The target was shikimate kinase from Clostridia, an enzyme that phosphorylates shikimate on the way to the aromatic amino acids. The binder was a helical miniprotein of 72 residues.

Target sequence: MKNKNIVLTGFMGTGKTTAGKIIAGELSMEFIDTDKEIEKRAEESIQELFEHYGEEYFRDLEEEIVEAVSSRENAVIATGGGVILRDKNVKHLKKNGVIFLLTADFQEILKRLDNCNTRPLLKKGKDELLKLMEMRNERYIKTADFIVETTGKTPFYVAREIIDIFKRIV

Starting binder: QDLDNMTIAELAAQLDDEDLEIVARIVRAQGKQYAEEARNAKSPREVVSLGREFVEFVHELLVAMVEYNRRQ

Structure prediction before any mutation:
């Protein structure tokens, strides 16, 4: 009996972590966050990794982590926003998993990023976030098995949609 | 929406027994994973950080459930 993974992709602020934990709890699956696994392996924060070693080093470590976590079974894997940038990562994740892309309107993402922080995003930061989202959008869509729109939906609703889809294809 | 500023107790009070059972199952499952991660933590600061994240998750779950009910 093969237990496929549920893989969540999408830009930051689309609710991958919260929805992923709800899915994992409801289906009795392990919840894995690739960014957290990277920080655990490196014993440094992602910010420190970028500052000390640069992006290429971070992406290499991310690739190692993705290969490792994708070999597990019965896991909900929330991926960092840049995971889909390397074809090897997508190949590993699809081998034993189904990729659900979580999308949201840019304004909804901004609201979600601000809600747990008393410090609003800078205007310059907003423009950079939008450009990054736009640059990655084609890759997110191309790599997904299913697309789930999250704008205007609660994480519980999103989790239930993903569970319903997942149960129909197993 | 003022749900984010409500306490866990205030949010839970808005749920019926069926919804509280759903929340309890999810919290129990994630709590088991938190406990395992805390057991393997490399520092007391990591243990505290994991605990904070778990409490934040419980809060977020309750907000999501209350809001879901209001939209149904």
């Amino acid at each position: 009996m093969k237990n496929k993974n549920i893989v969540l992709t999408g830009f930051m602020g689309t609710g991958k972590t919260t929805a992923g934990k709800i899915i994992a709890g409801e289906l009795s699956m392990e919840f894995i966050d690739t960014d957290k696994e990277i920080e655990k392996r490196a014993e440094e924060s992602i910010q420190e990794l970028f500052e000390h070693y640069g992006e290429e080093y971070f992406r290499d470590l991310e690739e190692e982590i993705v290969e490792a976590v994708s070999s597990r079974e019965n896991a909900v894997i929330a991926t960092g926003g840049g995971v889909i940038l390397r074809d090897k990562n997508v190949k590993h994740l699809k081998k034993n998993g189904v990729i659900f892309l979580l999308t949201a309107d840019f304004q909804e993402i901004l609201k979600r990023l601000d809600n747990c922080n008393t410090r609003p995003l800078l205007k310059k930061g907003k423009d950079e976030l939008l450009k990054l989202m736009e640059m990655r959008n084609e890759r997110y869509i191309k790599t997904a098995d299913f697309i789930v729109e999250t704008t205007g939906k609660t994480p519980f609703y999103v989790a239930r949609e993903i569970i319903d889809i997942f149960k129909r294809i197993v | 929406q003022d749900l984010d500023n409500m306490t866990i107790a205030e949010l839970a009070a808005q749920l019926d027994d069926e919804d509280l059972e759903i929340v309890a199952r999810i919290v129990r499952a994630q709590g088991k994973q938190y406990a395992e991660e805390a057991r393997n933590a490399k520092s007391p600061r990591e243990v505290v950080s994991l605990g904070r994240e778990f409490v934040e998750f419980v809060h977020e779950l309750l907000v999501a459930m209350v809001e879901y009910n209001r939209r149904q």

The site spanned the target's helical stretch from Thr18 to Glu26, the segment running on to Phe31, the nearby Lys36 and Glu43, and a patch from Gly152 to Arg160. The binder faced it with its second and third helices. All structures and binding effects here were computational predictions, with no experimental measurement behind them. Each round was compared with the parent sequence, the best design up to that point.

Round 1 made the swap E46R, and the variant was predicted to bind more weakly. Glu46, in the binder's third helix, had only grazed target Lys40, and arginine found no lasting partner. Binder Tyr34 gained a hydrogen bond to target Lys21, but placing a positive charge near Lys40 may have cost more.

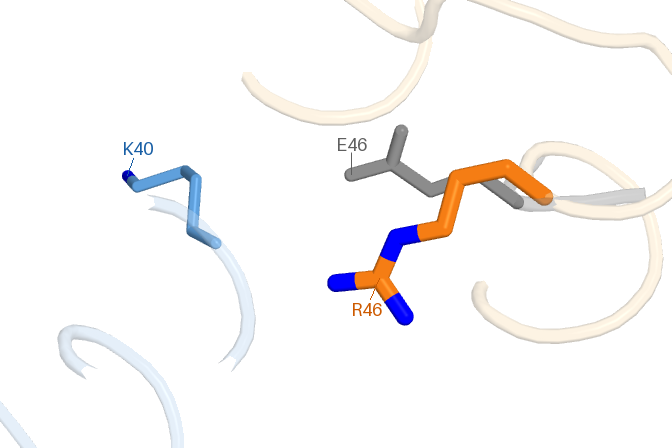
E46R beside target Lys40, with the old side chain gray, the new one orange and target residues blue. The close-ups each come from a single predicted structure, whose polar contacts are dashed; only those that persist from model to model count as bonds in the text.

In round 2, A64M gave much weaker predicted binding. Ala64, in the binder's third helix, had rested against target Pro155. With methionine the complex could not be modelled reliably, suggesting too little room for a long side chain.

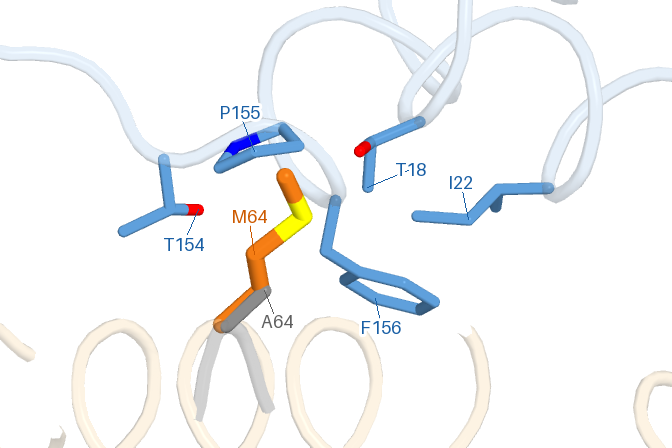
A64M laid onto the earlier pose, with target Thr18, Ile22, Thr154, Pro155 and Phe156.

Round 3 tried Q30Y, which was predicted to bind far more weakly. Gln30, in the binder's second helix, had lain against target Lys21. The tyrosine variant had no dependable binding arrangement, perhaps because a rigid ring could not fit where flexible glutamine had.

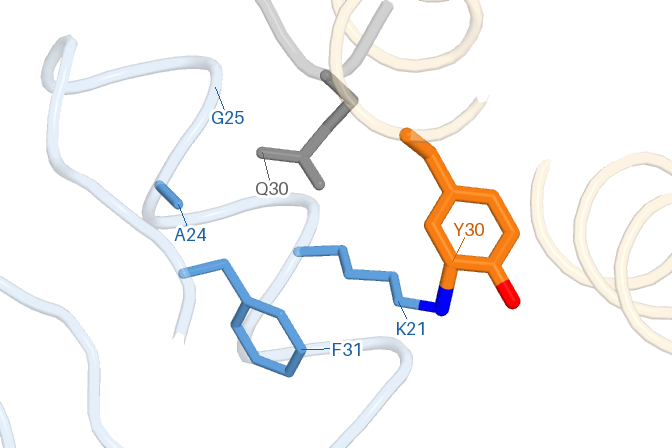
Q30Y with target Lys21, Ala24, Gly25 and Phe31.

With A64S in round 4, the binder was predicted to bind more tightly. Serine kept alanine's contact with target Pro155 and added a hydrogen bond to the backbone of Phe156. It seemed small enough to fit while offering a polar partner to the target's main chain. The swap entered the parent sequence.

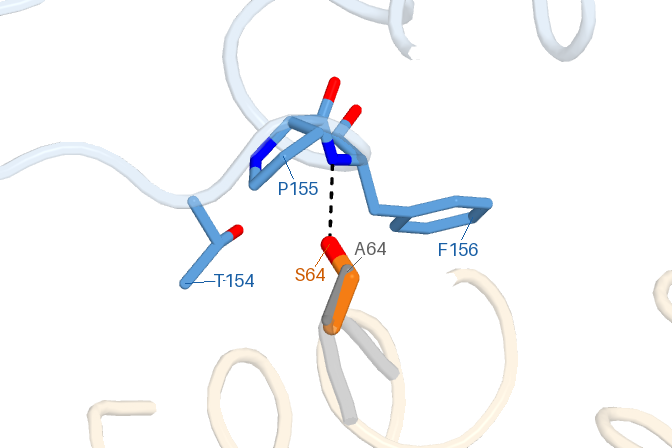
A64S with target Thr154, Pro155 and Phe156.

Round 5 introduced F57T, and predicted binding became much weaker. Phe57, in the binder's third helix, had covered target Lys21 and Ile22. Threonine touched and hydrogen-bonded to Lys21 but no longer reached Ile22. New contacts elsewhere, with target Thr154 and Phe156, apparently could not replace the ring's nonpolar surface.

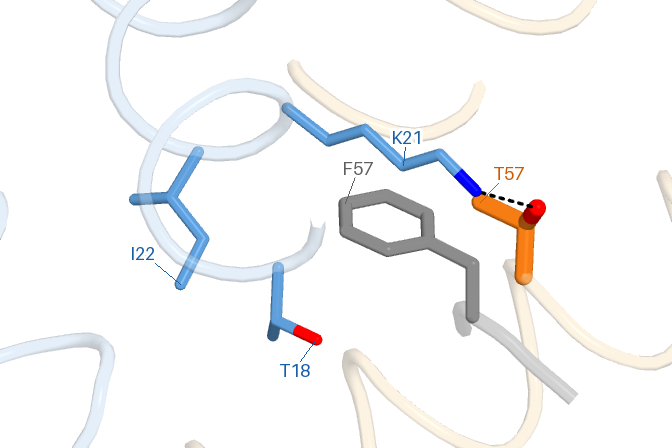
F57T with target Thr18, Lys21 and Ile22.

The round 6 swap, A29N, was predicted to bind more tightly. Ala29, in the binder's second helix, had only brushed target Gly25, whereas asparagine settled against it. Glycine leaves the backbone exposed, so a somewhat longer polar side chain plausibly closed a gap. Asn29 was carried forward.

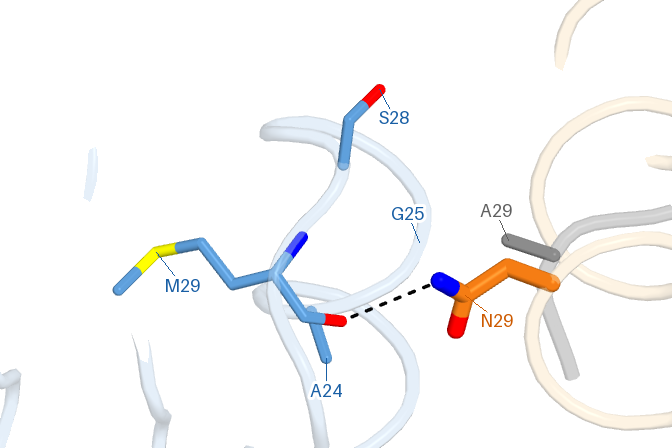
A29N with target Ala24, Gly25, Ser28 and Met29.

Round 7 combined V23A+V55I+R71M and gave tighter predicted binding. Binder positions 23 and 55 had no sustained target contact before or after. Near the end of the third helix, Met71 gave up arginine's hydrogen bond to the backbone of target Gly152 and only skimmed Gly152 and Thr154. Binder Ser64 meanwhile gained a backbone hydrogen bond to target Thr154 and contact with Phe156. The helix may have seated better, though no single swap could be credited. All three joined the parent sequence.

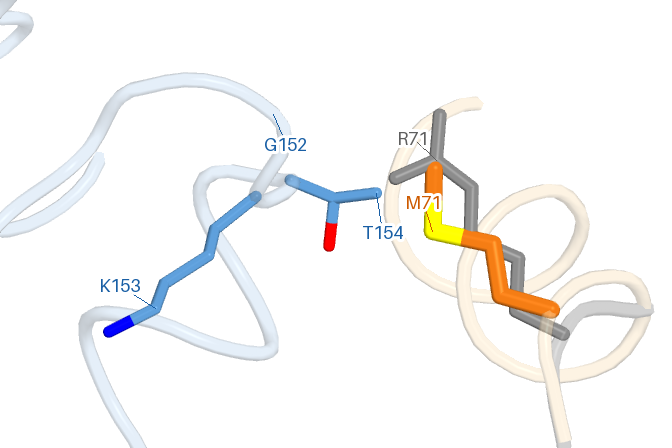
R71M with target Gly152, Lys153 and Thr154.

In round 8, R25F+I26L+Q30F was predicted to bind much more weakly. In the binder's second helix, Phe25 replaced arginine's salt bridge to target Glu26 with simple contact. Leu26 kept target Gly25 and Glu26 but lost Ile22, while Phe30 reached beyond Lys21 to Ala24 and Phe31. The salt bridge from binder Lys42 to target Glu43 and the Ser64 backbone bond to Thr154 also vanished. Added bulk may have shifted the binder, but the swaps could not be judged separately.

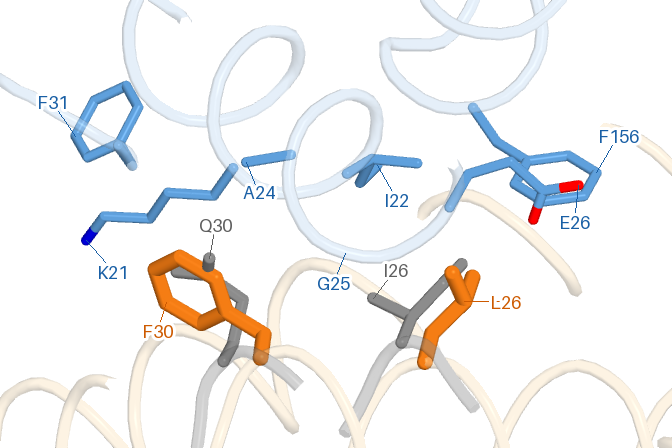
I26L+Q30F with target Lys21, Ile22, Ala24, Gly25, Glu26, Phe31 and Phe156.

Round 9 tested F57R, for which modelled binding was far weaker. No trustworthy complex emerged once the binder's ring over target Lys21 and Ile22 was gone. Arginine would bring positive charge next to a lysine and, like threonine, probably offered Ile22 poor nonpolar cover.

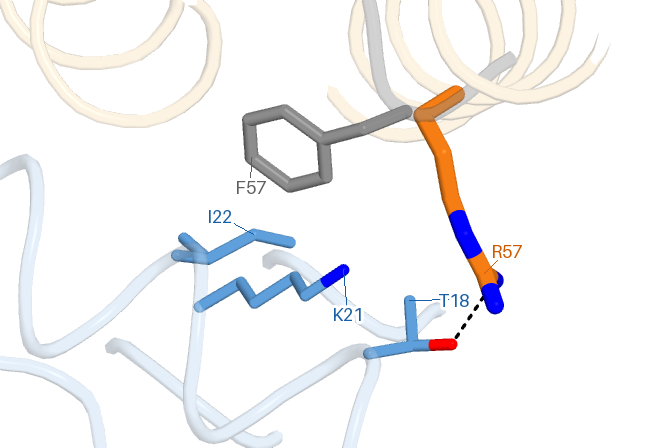
F57R with target Thr18, Lys21 and Ile22.

I26H, in round 10, was predicted to bind much more weakly. Histidine retained isoleucine's contacts with target Ile22, Gly25 and Glu26 and even hydrogen-bonded to Glu26. However, binder Asn29 lost its contact with target Gly25 and a hydrogen bond to Ser28, and binder Gln33 no longer rested against target Phe31. The ring may have displaced the next turns of the helix.

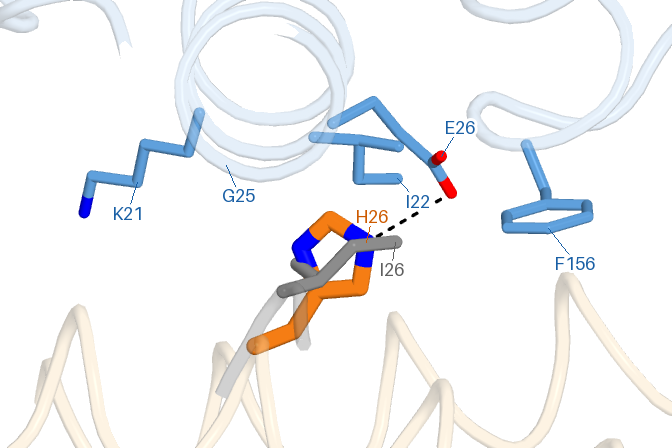
I26H with target Lys21, Ile22, Gly25, Glu26 and Phe156.

Round 11 made E53Q, leaving predicted binding about the same. Glu53, in the binder's third helix, had formed a salt bridge with target Lys36, while glutamine held no steady contact. The pair evidently contributed little, as is common for charges exposed to water. The parent sequence kept Glu53.

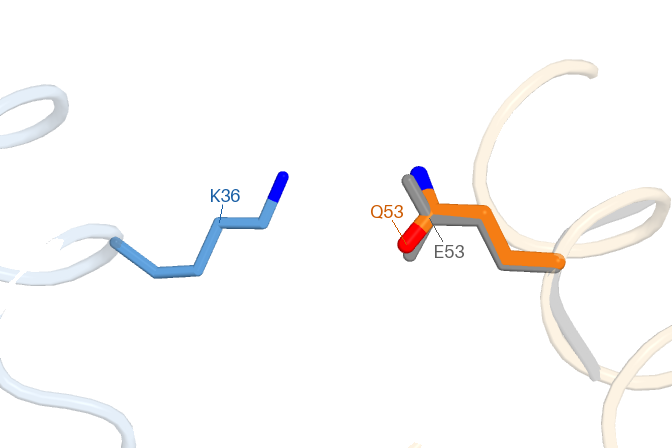
E53Q with target Lys36.

In round 12, the reversion S64A was predicted to bind about as tightly as the parent sequence. Alanine lost serine's side-chain hydrogen bonds to target Thr154 and the Phe156 backbone, but kept the backbone bond to Thr154 and contact with Pro155 and Phe156. The hydroxyl that had helped in round 4 seemed dispensable in this later background. Ser64 stayed.

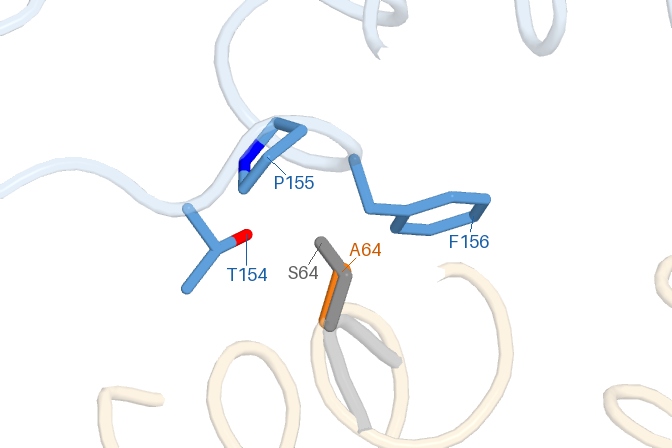
S64A with target Thr154, Pro155 and Phe156.

Round 13 tried S64Q, and the binder was predicted to bind far more weakly. Glutamine touched target Thr154, Pro155 and Phe156 and still bonded to the Phe156 backbone, but lost the hydrogen bonds to Thr154. Binder Ile22 also left target Phe156, and binder Glu60 lost its hydrogen bond to target Thr18. Together with methionine, this suggested that long side chains here pried the surfaces apart.

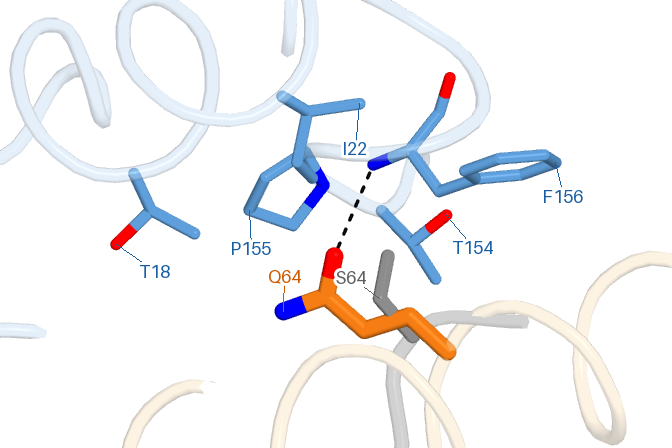
S64Q with target Thr18, Ile22, Thr154, Pro155 and Phe156.

For I22L+E53L+E60R in round 14, predicted binding was weaker. Binder Leu22 kept isoleucine's contact with target Phe156 and added Glu26, Leu53 lost the Lys36 salt bridge, and Arg60 lay against target Thr18 while preserving glutamate's hydrogen bond to it. Elsewhere, the links from binder Arg25 to target Glu26 and binder Asn29 to target Ser28 broke. Given round 11, losing the Lys36 pair was an unlikely explanation alone, but no swap was isolated.

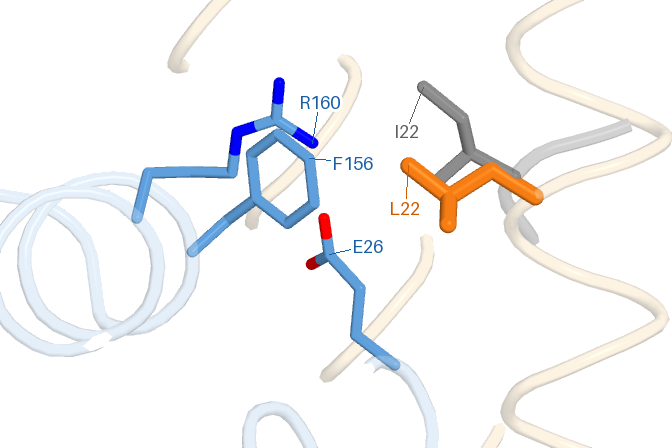
I22L with target Glu26, Phe156 and Arg160.

Round 15 introduced E37Q, with essentially unchanged predicted binding. Neither side chain at this position in the binder's second helix engaged the target consistently, so its charge appeared to matter little. The swap was not kept.

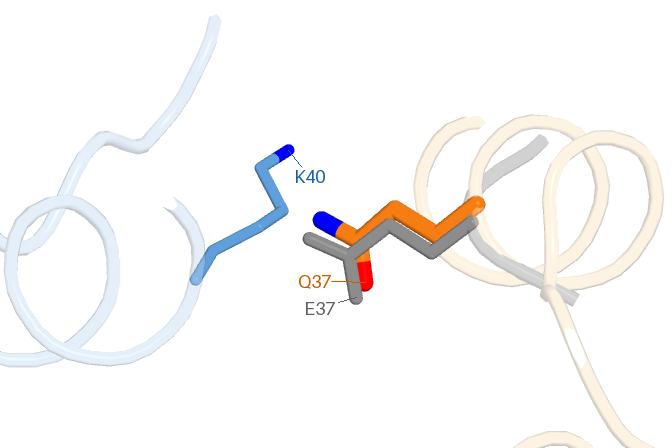
E37Q with target Lys40.

The round 16 variant, E60D+L61W+E67H, was predicted to bind much more weakly. Along the binder's third helix, Glu60 had hydrogen-bonded to target Thr18, Leu61 had met target Ile22, and Glu67 had leaned on Thr154. The variant could not be placed with confidence. A shorter reach at 60, crowding at 61 or the new ring at 67 could each have contributed.

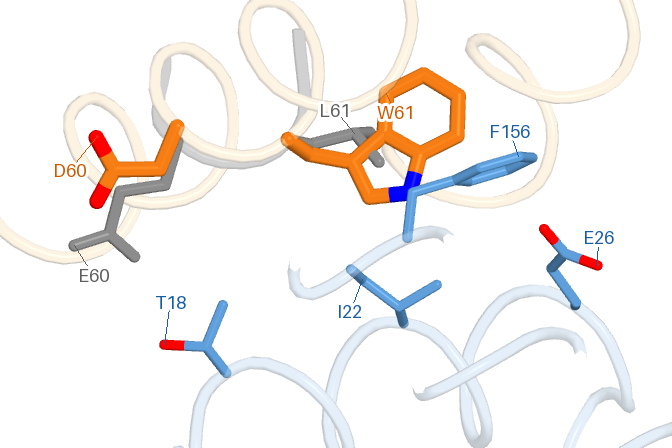
L61W+E60D with target Thr18, Ile22, Glu26 and Phe156.

In round 17, Q33V gave far weaker predicted binding. Gln33, in the binder's second helix, had rested against target Phe31 and hydrogen-bonded to its backbone. Valine did neither, and binder Tyr34 lost its hydrogen bond to target Lys21. Reaching this strand probably required glutamine's length and polar tip.

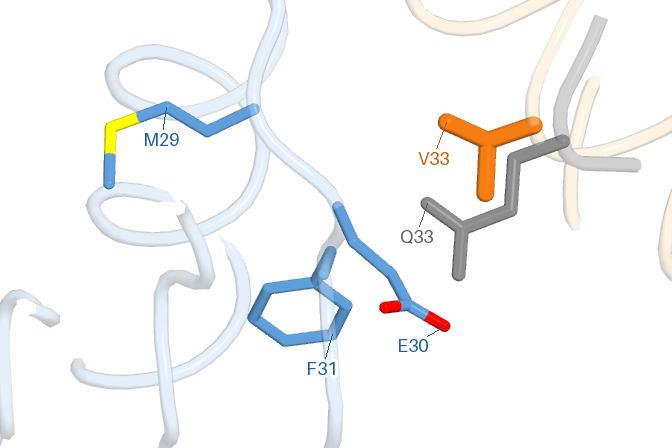
Q33V with target Met29, Glu30 and Phe31.

Round 18 tested I26N, which was predicted to bind more weakly. Asparagine stayed against target Gly25 and hydrogen-bonded to Glu26 and its backbone, but lost isoleucine's close packing with target Ile22 and Glu26. As with histidine, added polar bonds seemed a poor exchange for a well-fitting aliphatic side chain.

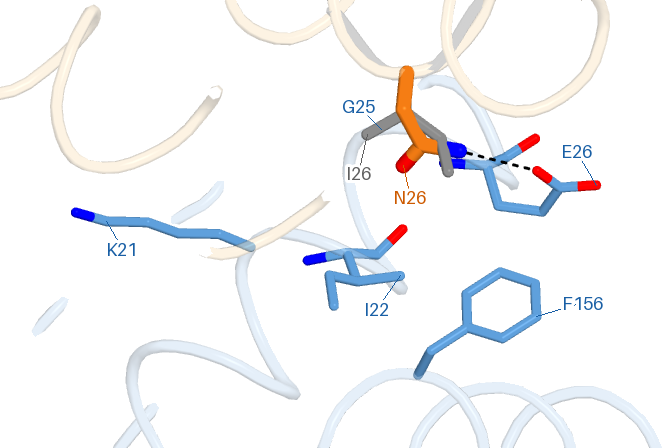
I26N with target Lys21, Ile22, Gly25, Glu26 and Phe156.

The best design overall was the round 7 sequence, carrying V23A+A29N+V55I+A64S+R71M. It was predicted to bind much more tightly than the starting binder, with a confidently modelled interface.

Final binder: QDLDNMTIAELAAQLDDEDLEIAARIVRNQGKQYAEEARNAKSPREVVSLGREFIEFVHELLVSMVEYNRMQ

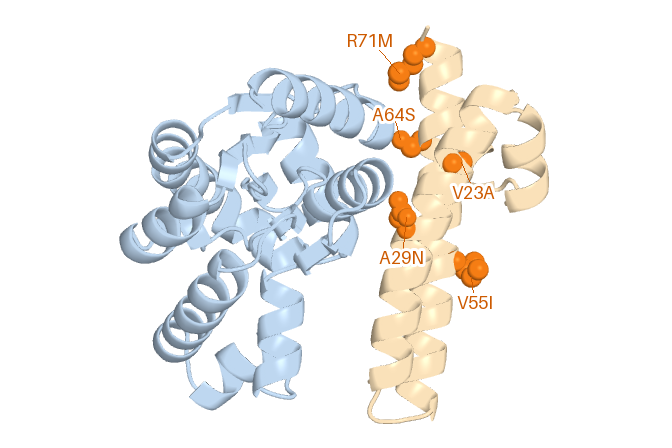
The final complex, with the target pale blue, the binder pale orange and side chains changed from the start as orange spheres.

The predictions favored a nonpolar center, with binder Phe57 over target Lys21 and Ile22, and binder Ile26 against target Ile22, Gly25 and Glu26. Binder Leu61 also met target Ile22, while binder Ile22, Met65 and Tyr68 gathered around target Phe156, though none of these was tested alone. Binder position 64, against target Thr154 to Phe156, needed a small side chain, either serine or alanine.

Around that center, the predictions favored polar residues of suitable reach: binder Gln33 for the backbone of target Phe31, Asn29 for Gly25 and Ser28, and Gln30 beside Lys21. Binder Arg25 paired with target Glu26 and binder Glu60 with target Thr18, but their separate worth remained unknown, whereas the charges at binder positions 37 and 53 appeared optional. The changes to avoid were long side chains at 64, aromatic rings at 30, polar replacements at 26 and 57, a short nonpolar residue at 33 and arginine at 46.